Biochemist: The target is cyanophycinase from Chloroflexota: MLNNIFLVGGGEFKKECTNMDTWVLDKTNSVDPLVAIVPTAASHESPHKAAENGCSHFEQIGAKTTVPMILNRLDAFNEYKLNQLSQADLIYFTGGNPQHLLDTITGTPIEAVLKQGLKNGVIVAGSSAGAMIMGSDMRYQGWRKSLGICDRLAVLPHHENSNPESVLKNFSDKLKSGLNMIGLSASTGVFIDNGKGNVLGNGIVTTYRLNEYNQFRSGEQFQY

The starting minibinder is: MIDPEKYFSPKQIAFLREVIEENGGNIDPDELYNIALEKGFWADYYDDDGESISLYELIDELLQ

Backbone model:
């Protein structure tokens, strides 16, 4: 059963995310949780400021924070940064450039740290680009394989204004092949626990399977 | 106020405006968003204060 995955549609670290992120922090195994903010997807803009915003946000809701500043593939092999990740109770990947994020961590020790962390009860979270990489496939300059942490899944971020009927039409071949999709609104997320998606935040989560979609709001659950 | 020209290069702006014009000046924001991702625009951008701005927000502003 897929456990301890937190997928956010975008808008991370904004006030609208406070209740959702507090709820997720309560799911850690720690009374004094440590959150690692990983700004890799923001590498080409303001990664330090994006990380500072994440730290301020999570500290305001009672977590300690650390910033493994992984900006390129060399950083993804750095023992100090790998240790920062392995000590965290929640690992949070920011939004930004999804291809750079995937290229930076694919085939590096980061993947093993994430997989071992999940087995040990660590929450692995991602927003926008950070959520896109968690699936088996992502839509970015075509369809490409991603980390495969979530089997047979593609995440569609920033989904609040998308037309579900258009998604069914445009991605019919992928859906028919057995790829499922989850559309996530900004400041909205899904916490996957024991094979169930718990919907959090202020927006809509849309699930796509075969030729159907279903929509859910905060407090609702769906079978992953 | 969000200004797409702060985040996109001149070539990127020209590409988006050409796509808009080729669609009669009236393209679904979600369609243009997906075209932009296909062209290699990023999913999120960051202002000088480290606050995120989505590709969708920038596209939506450009279509105003």
């Amino acid at each position: 059963m897929l456990n301890n995955i937190f997928l956010v549609g975008g808008g991370e670290f904004k006030k609208e995310c406070t209740n959702m992120d507090t709820w997720v922090l309560d799911k850690t195994n720690s009374v004094d949780p440590l959150v690692a903010i990983v700004p890799t997807a923001a590498s080409h803009e303001s990664p330090h400021k994006a990380a500072e915003n994440g730290c301020s946000h999570f500290e305001q809701i009672g977590a300690k924070t650390t910033v493994p500043m992984i900006l390129n593939r060399l950083d993804a092999f750095n023992e100090y940064k790998l240790n920062q990740l392995s000590q965290a109770d929640l690992i949070y990947f920011t939004g930004g450039n999804p291809q750079h994020l995937l290229d930076t961590i694919t085939g590096t020790p980061i993947e093993a740290v994430l997989k071992q962390g999940l087995k040990n009860g660590v929450i692995v979270a991602g927003s926008s680009a950070g959520a896109m990489i968690m699936g088996s496939d992502m839509r970015y300059q075509g369809w490409r394989k991603s980390l495969g942490i979530c089997d047979r899944l593609a995440v569609l971020p920033h989904h609040e204004n998308s037309n579900p009927e258009s998604v069914l039409k445009n991605f019919s071949d992928k859906l028919k092949s057995g790829l499922n999709m989850i559309g996530l609104s900004a400041s909205t997320g899904v916490f996957i626990d024991n094979g169930k998606g718990n919907v959090l935040g202020n927006g809509i989560v849309t699930t796509y399977r075969l030729n159907e979609y279903n929509q859910f709001r905060s407090g609702e659950q769906f079978q992953y | 106020m969000i200004d797409p020209e702060k985040y996109f290069s001149p070539k990127q702006i020209a590409f988006l405006r050409e796509v808009i014009e080729e669609n009669g000046g009236n393209i679904d924001p979600d369609e243009l968003y997906n075209i932009a991702l296909e062209k290699g625009f990023w999913a999120d951008y960051y202002d000088d204060d480290g606050e995120s701005i989505s590709l969708y927000e920038l596209i939506d502003e450009l279509l105003q």

Every structure and every effect on binding here is computed, not measured, and reflects how a structure prediction model judges the interface.

What happens with K to E at position 39, in the binder's second helix?

Structural biologist: Computed binding drops sharply. K39 only grazes target Q141, yet with glutamate there the model cannot place the binder with confidence. The charge reversal may matter, but that faint contact does not explain so large a loss. The starting design remains the parent.

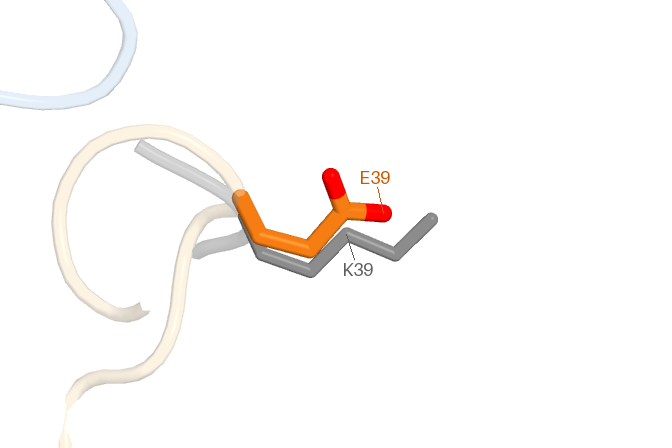
K to E at position 39, overlaid on the parent's pose, with the old side chain gray and the new one orange; target residues, blue in other close-ups, are too distant to appear. Here and below, any dashes link polar atoms that lie close in one sampled model; the text follows the consensus of the predictions, so the two can differ.

Biochemist: What about G to E at position 40 together with E to N at position 51?

Structural biologist: The pair is predicted to be very harmful and is dropped. In the parent, loop residue G40 hydrogen-bonds through its backbone to target Y140, while E51, in the second strand, brushes target K14 and N53. The variant has no reliable placement, and this step alone cannot separate the swaps.

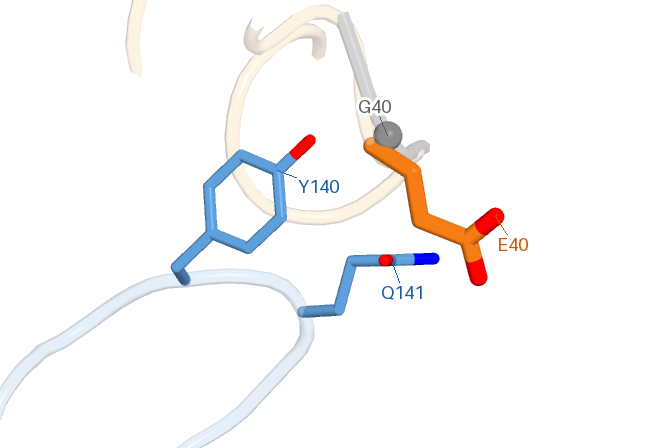
G to E at position 40, overlaid on the parent's pose, with target Y140 and Q141.

Biochemist: And W to S at position 42, in the loop?

Structural biologist: Computed binding goes up, making this the new parent. Tryptophan rests against target H44, E45 and N97. Serine keeps only N97 but adds a hydrogen bond to it, although binder Y46 loses a backbone bond to target E45. A small hydroxyl may suit this polar patch better than a bulky ring.

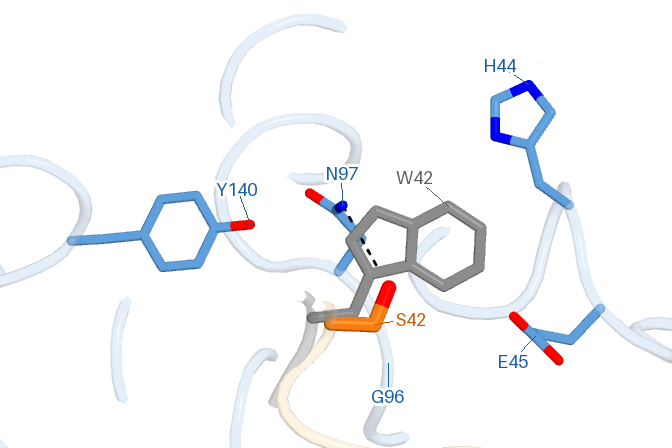
W to S at position 42, with target H44, E45 and N97.

Biochemist: Next door, what does F to I at position 41 do?

Structural biologist: It makes the design much less likely to bind, by the model, so phenylalanine stays. The backbone of F41 hydrogen-bonds to target Y140, which isoleucine hardly reaches. Branching close to the backbone might distort the loop.

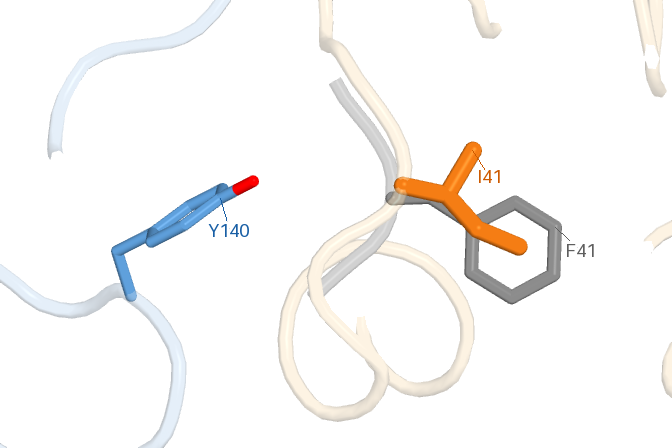
F to I at position 41, beside target Y140.

Biochemist: How about E to Y at position 38 with D to A at position 48?

Structural biologist: Computed binding falls steeply, and neither is kept. E38, in the second helix, forms a salt bridge with target R139 and a hydrogen bond to the backbone of target G142; tyrosine merely lies against target Q141 and G142. Loop position 48 also loses its backbone bond to target K49. The missing charge pair is a plausible cause, though either swap could contribute.

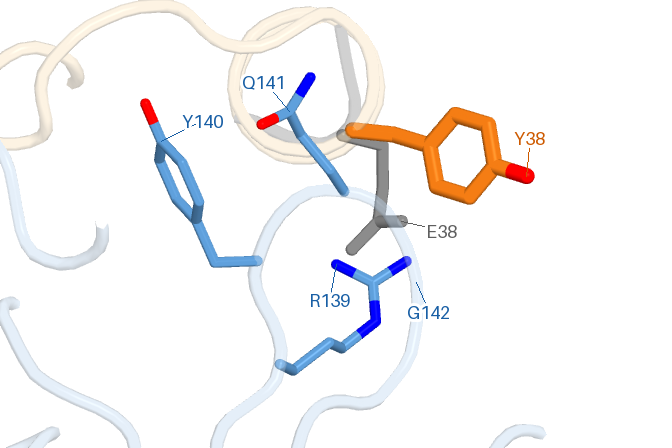
E to Y at position 38, with target R139, Q141 and G142.

Biochemist: What follows from Y to I at position 46, in the first strand?

Structural biologist: That is predicted to be severely harmful, so the parent stands. Y46 nestles against target A42, E45 and A50 and hydrogen-bonds to target E12 and the G95 backbone. With isoleucine, the model finds no convincing arrangement, perhaps because both ring and hydroxyl are gone.

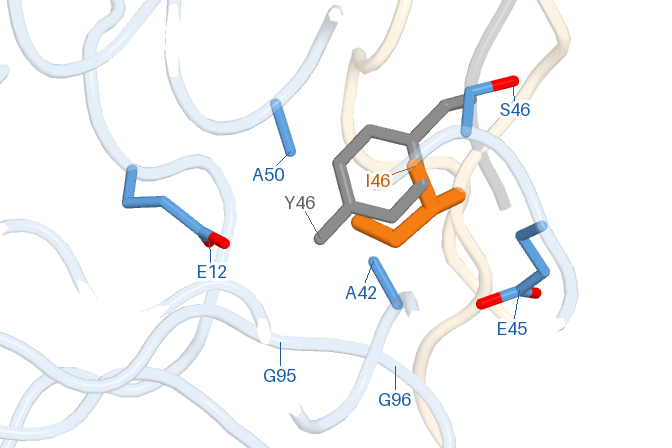
Y to I at position 46, with target E12, A42, E45, A50 and G95.

Biochemist: And A to P at position 43, in the loop?

Structural biologist: Proline is predicted to be helpful and is carried forward. Alanine's backbone bonds to that of target G96, whereas proline, which has no amide hydrogen, sits against target P98. Nearby contacts shift: binder D44 settles against target H158, and binder F41 loses its bond to target Y140. Nonpolar contact and a stiffer loop may outweigh the lost bonds.

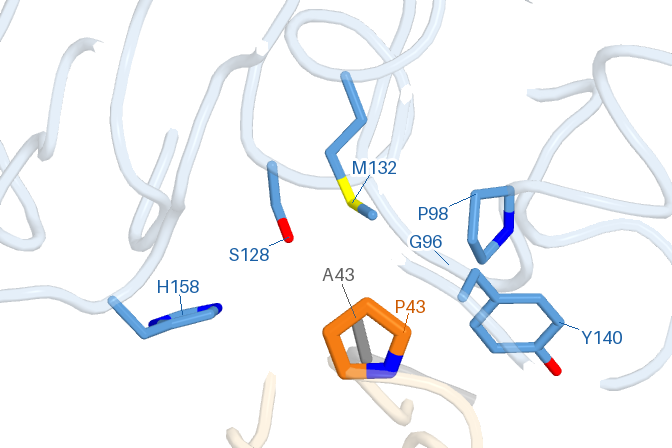
A to P at position 43, with target G96, P98 and H158.

Biochemist: What about E to D at position 38 plus S to T at position 52?

Structural biologist: By the model, this design is more likely to bind, and it becomes the parent. The shorter acid retains the links to target R139 and G142. In the second strand, T52 gives up serine's backbone bond to target K14. Elsewhere, binder Y46 switches its hydrogen bond from target E12 to T94, and binder D48 and Y56 gain bonds to target K49 and S162, respectively. Neither swap can be credited alone.

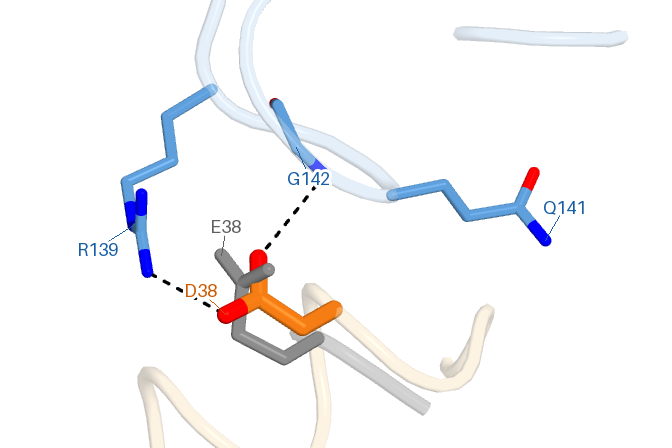
E to D at position 38, with target R139, Q141 and G142.

Biochemist: What does D to K at position 48 do?

Structural biologist: Computed binding is essentially unchanged, and the parent keeps aspartate. Both residues bond to target K49 through their backbone, which probably explains why either charge is tolerated.

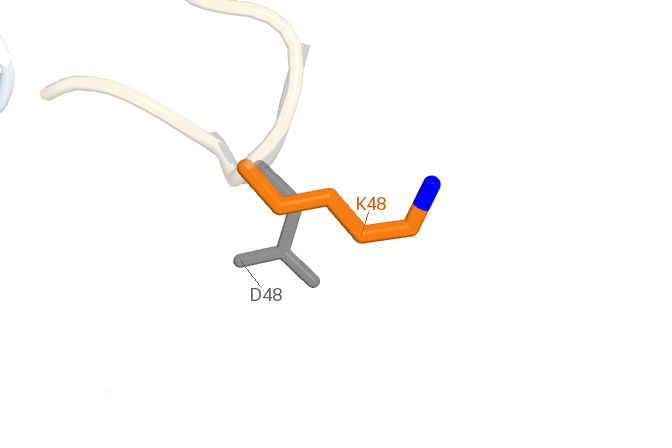
D to K at position 48, with no target residue near enough to show.

Biochemist: And Y to F at position 46?

Structural biologist: Computed binding goes down, so tyrosine stays. Phenylalanine still lies against target A42 and E45, but the hydrogen bonds to target T94, G95 and E45 disappear. Since only the hydroxyl is removed, that group appears to help seat the ring.

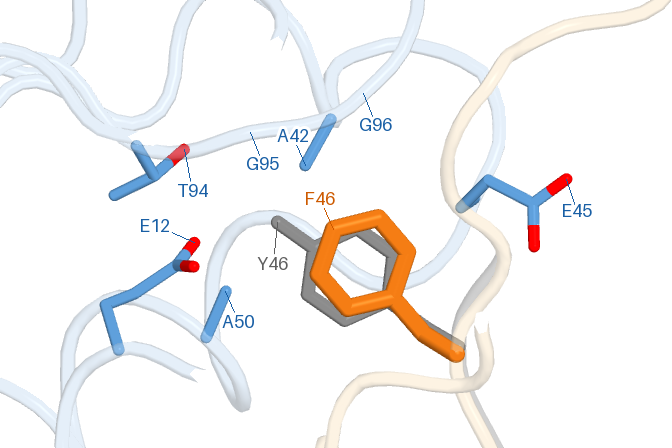
Y to F at position 46, with target A42, E45, T94 and G95.

Biochemist: How does D to N at position 47 fare?

Structural biologist: It is predicted to be harmless, but is not adopted. Neither residue at this strand position holds a lasting contact with the target, so the charge seems dispensable.

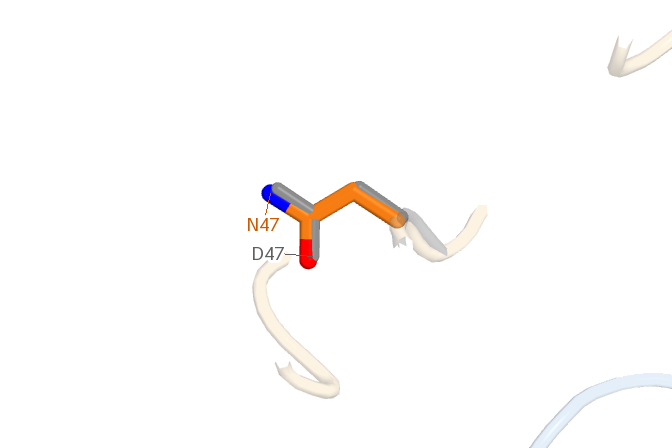
D to N at position 47, with no target residue within drawing range.

Biochemist: What about D to E at position 48?

Structural biologist: The model finds it about as likely to bind as the parent, which stays. The backbone bond to target K49 persists, apparently indifferent to the longer side chain.

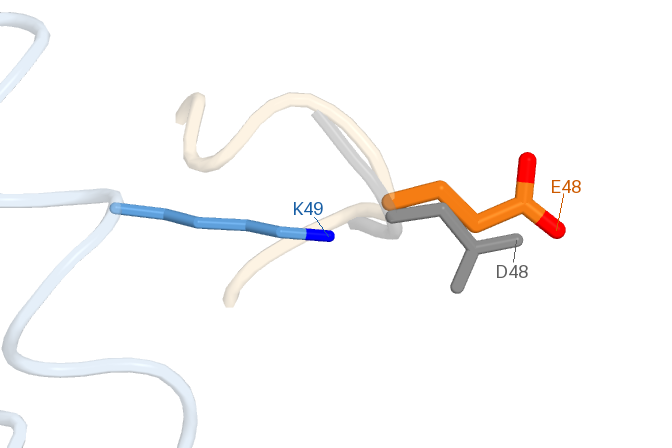
D to E at position 48, beside target K49.

Biochemist: And E to N at position 51 on its own?

Structural biologist: Computed binding holds level, and the swap is left out. Asparagine turns a glancing contact with target N53 into a hydrogen bond, without evident benefit. This points to the glutamate at position 40 as the trouble in the earlier pair, though the parent has changed since.

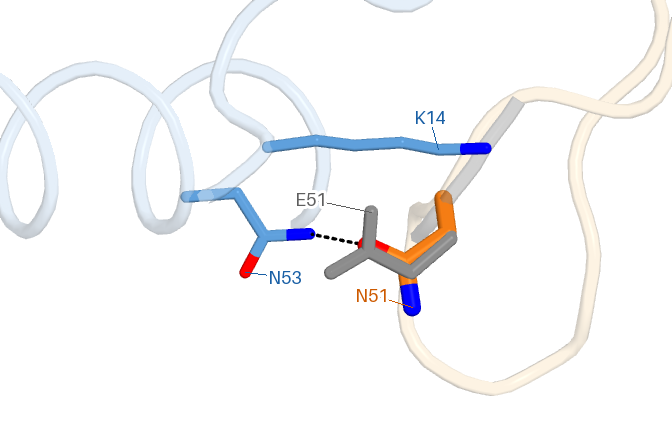
E to N at position 51, with target K14 and N53.

Biochemist: In the third helix, what does Y to L at position 56 do?

Structural biologist: The prediction is neutral, so the parent is unchanged. Tyrosine leans on target H158 and hydrogen-bonds to target S162, while leucine only skims that region. Those tyrosine contacts seem to contribute little.

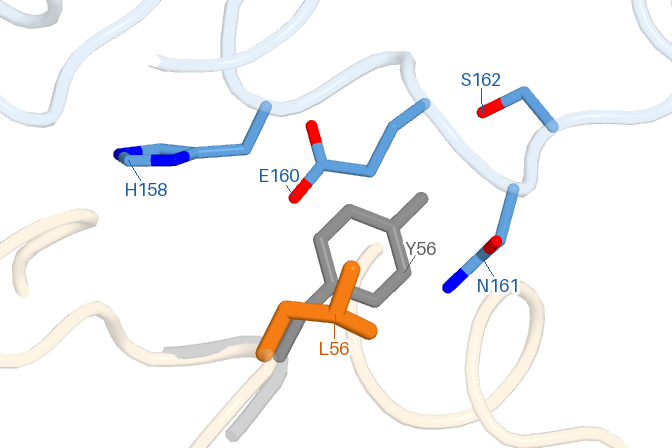
Y to L at position 56, with target H158, E160, N161 and S162.

Biochemist: What happens with D to H at position 38?

Structural biologist: Computed binding plunges, and aspartate is retained. Histidine loses both the salt bridge to target R139 and the bond to the target's G142 backbone. With glutamate and aspartate both accepted, and the tyrosine variant also faring badly, this site appears to want a negative charge.

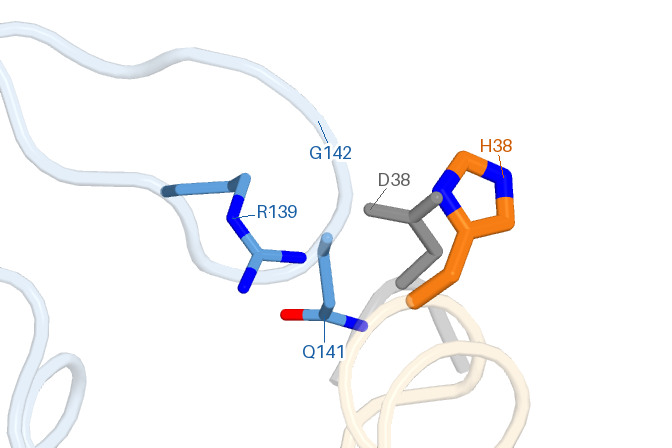
D to H at position 38, with target R139, Q141 and G142.

Biochemist: And D to L at position 44, in the first strand?

Structural biologist: This step is predicted to be very harmful and is discarded. D44 hydrogen-bonds to target S128 and H158. Leucine occupies the same spot but cannot make those bonds, and binder Y46 and Y56 lose bonds too. A greasy side chain probably leaves these polar groups without a partner.

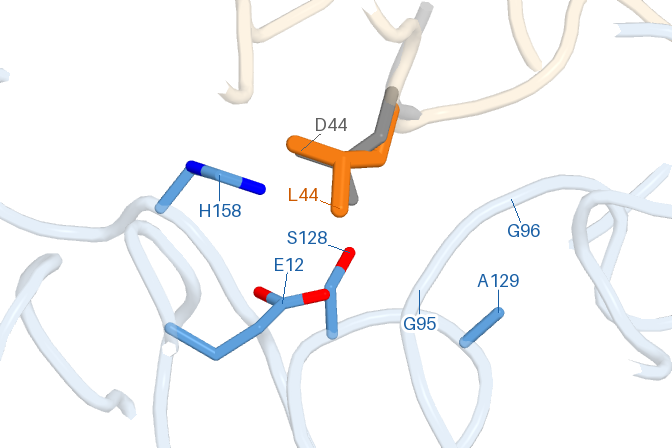
D to L at position 44, with target G95, S128 and H158.

Biochemist: What about N to F at position 34 with D to N at position 47?

Structural biologist: Computed binding hardly moves, so neither is taken up. In the second helix, F34 presses against target R139 and F171, which asparagine only brushes, and N47 grazes target S46. Extra contact here seems to add little.

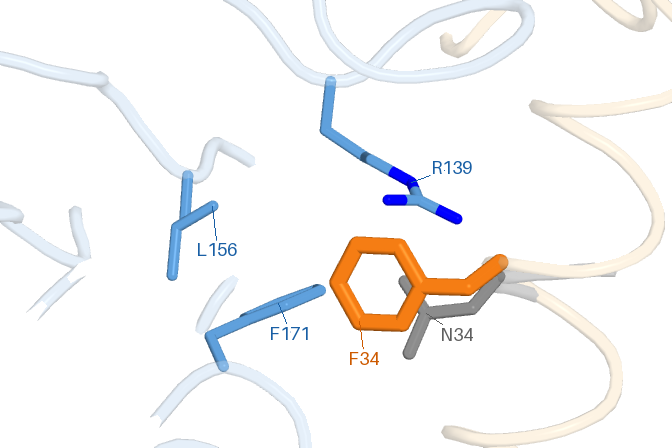
N to F at position 34, with target R139, L156 and F171.

Biochemist: Which design comes out best overall?

Structural biologist: The one carrying D38, S42, P43 and T52, which by the model is far more likely to bind than the start and has a confidently predicted interface: MIDPEKYFSPKQIAFLREVIEENGGNIDPDELYNIALDKGFSPDYYDDDGETISLYELIDELLQ

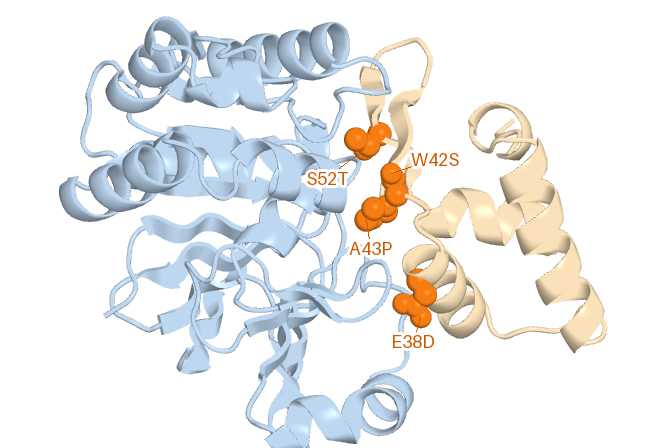
The final complex, with the target pale blue, the binder pale orange and side chains that differ from the start as orange spheres.

Biochemist: So what does this target want from a binder?

Structural biologist: The predictions favor three anchors: an acid at position 38 facing target R139, aspartate at 44 bonding to target S128 and H158, and tyrosine at 46, with its ring against target A42, E45 and A50 and its hydroxyl available for hydrogen bonds. Between them, they favor a small polar serine at 42 beside target N97 and proline at 43 against target P98.

They argue against replacing those acids with aromatic or greasy residues, trimming the tyrosine, or putting glutamate at 39, isoleucine at 41 and probably glutamate at 40. Positions 34, 47, 51 and 56 tolerate the swaps tried, and 48 accepts either charge, but none of those changes raises computed binding.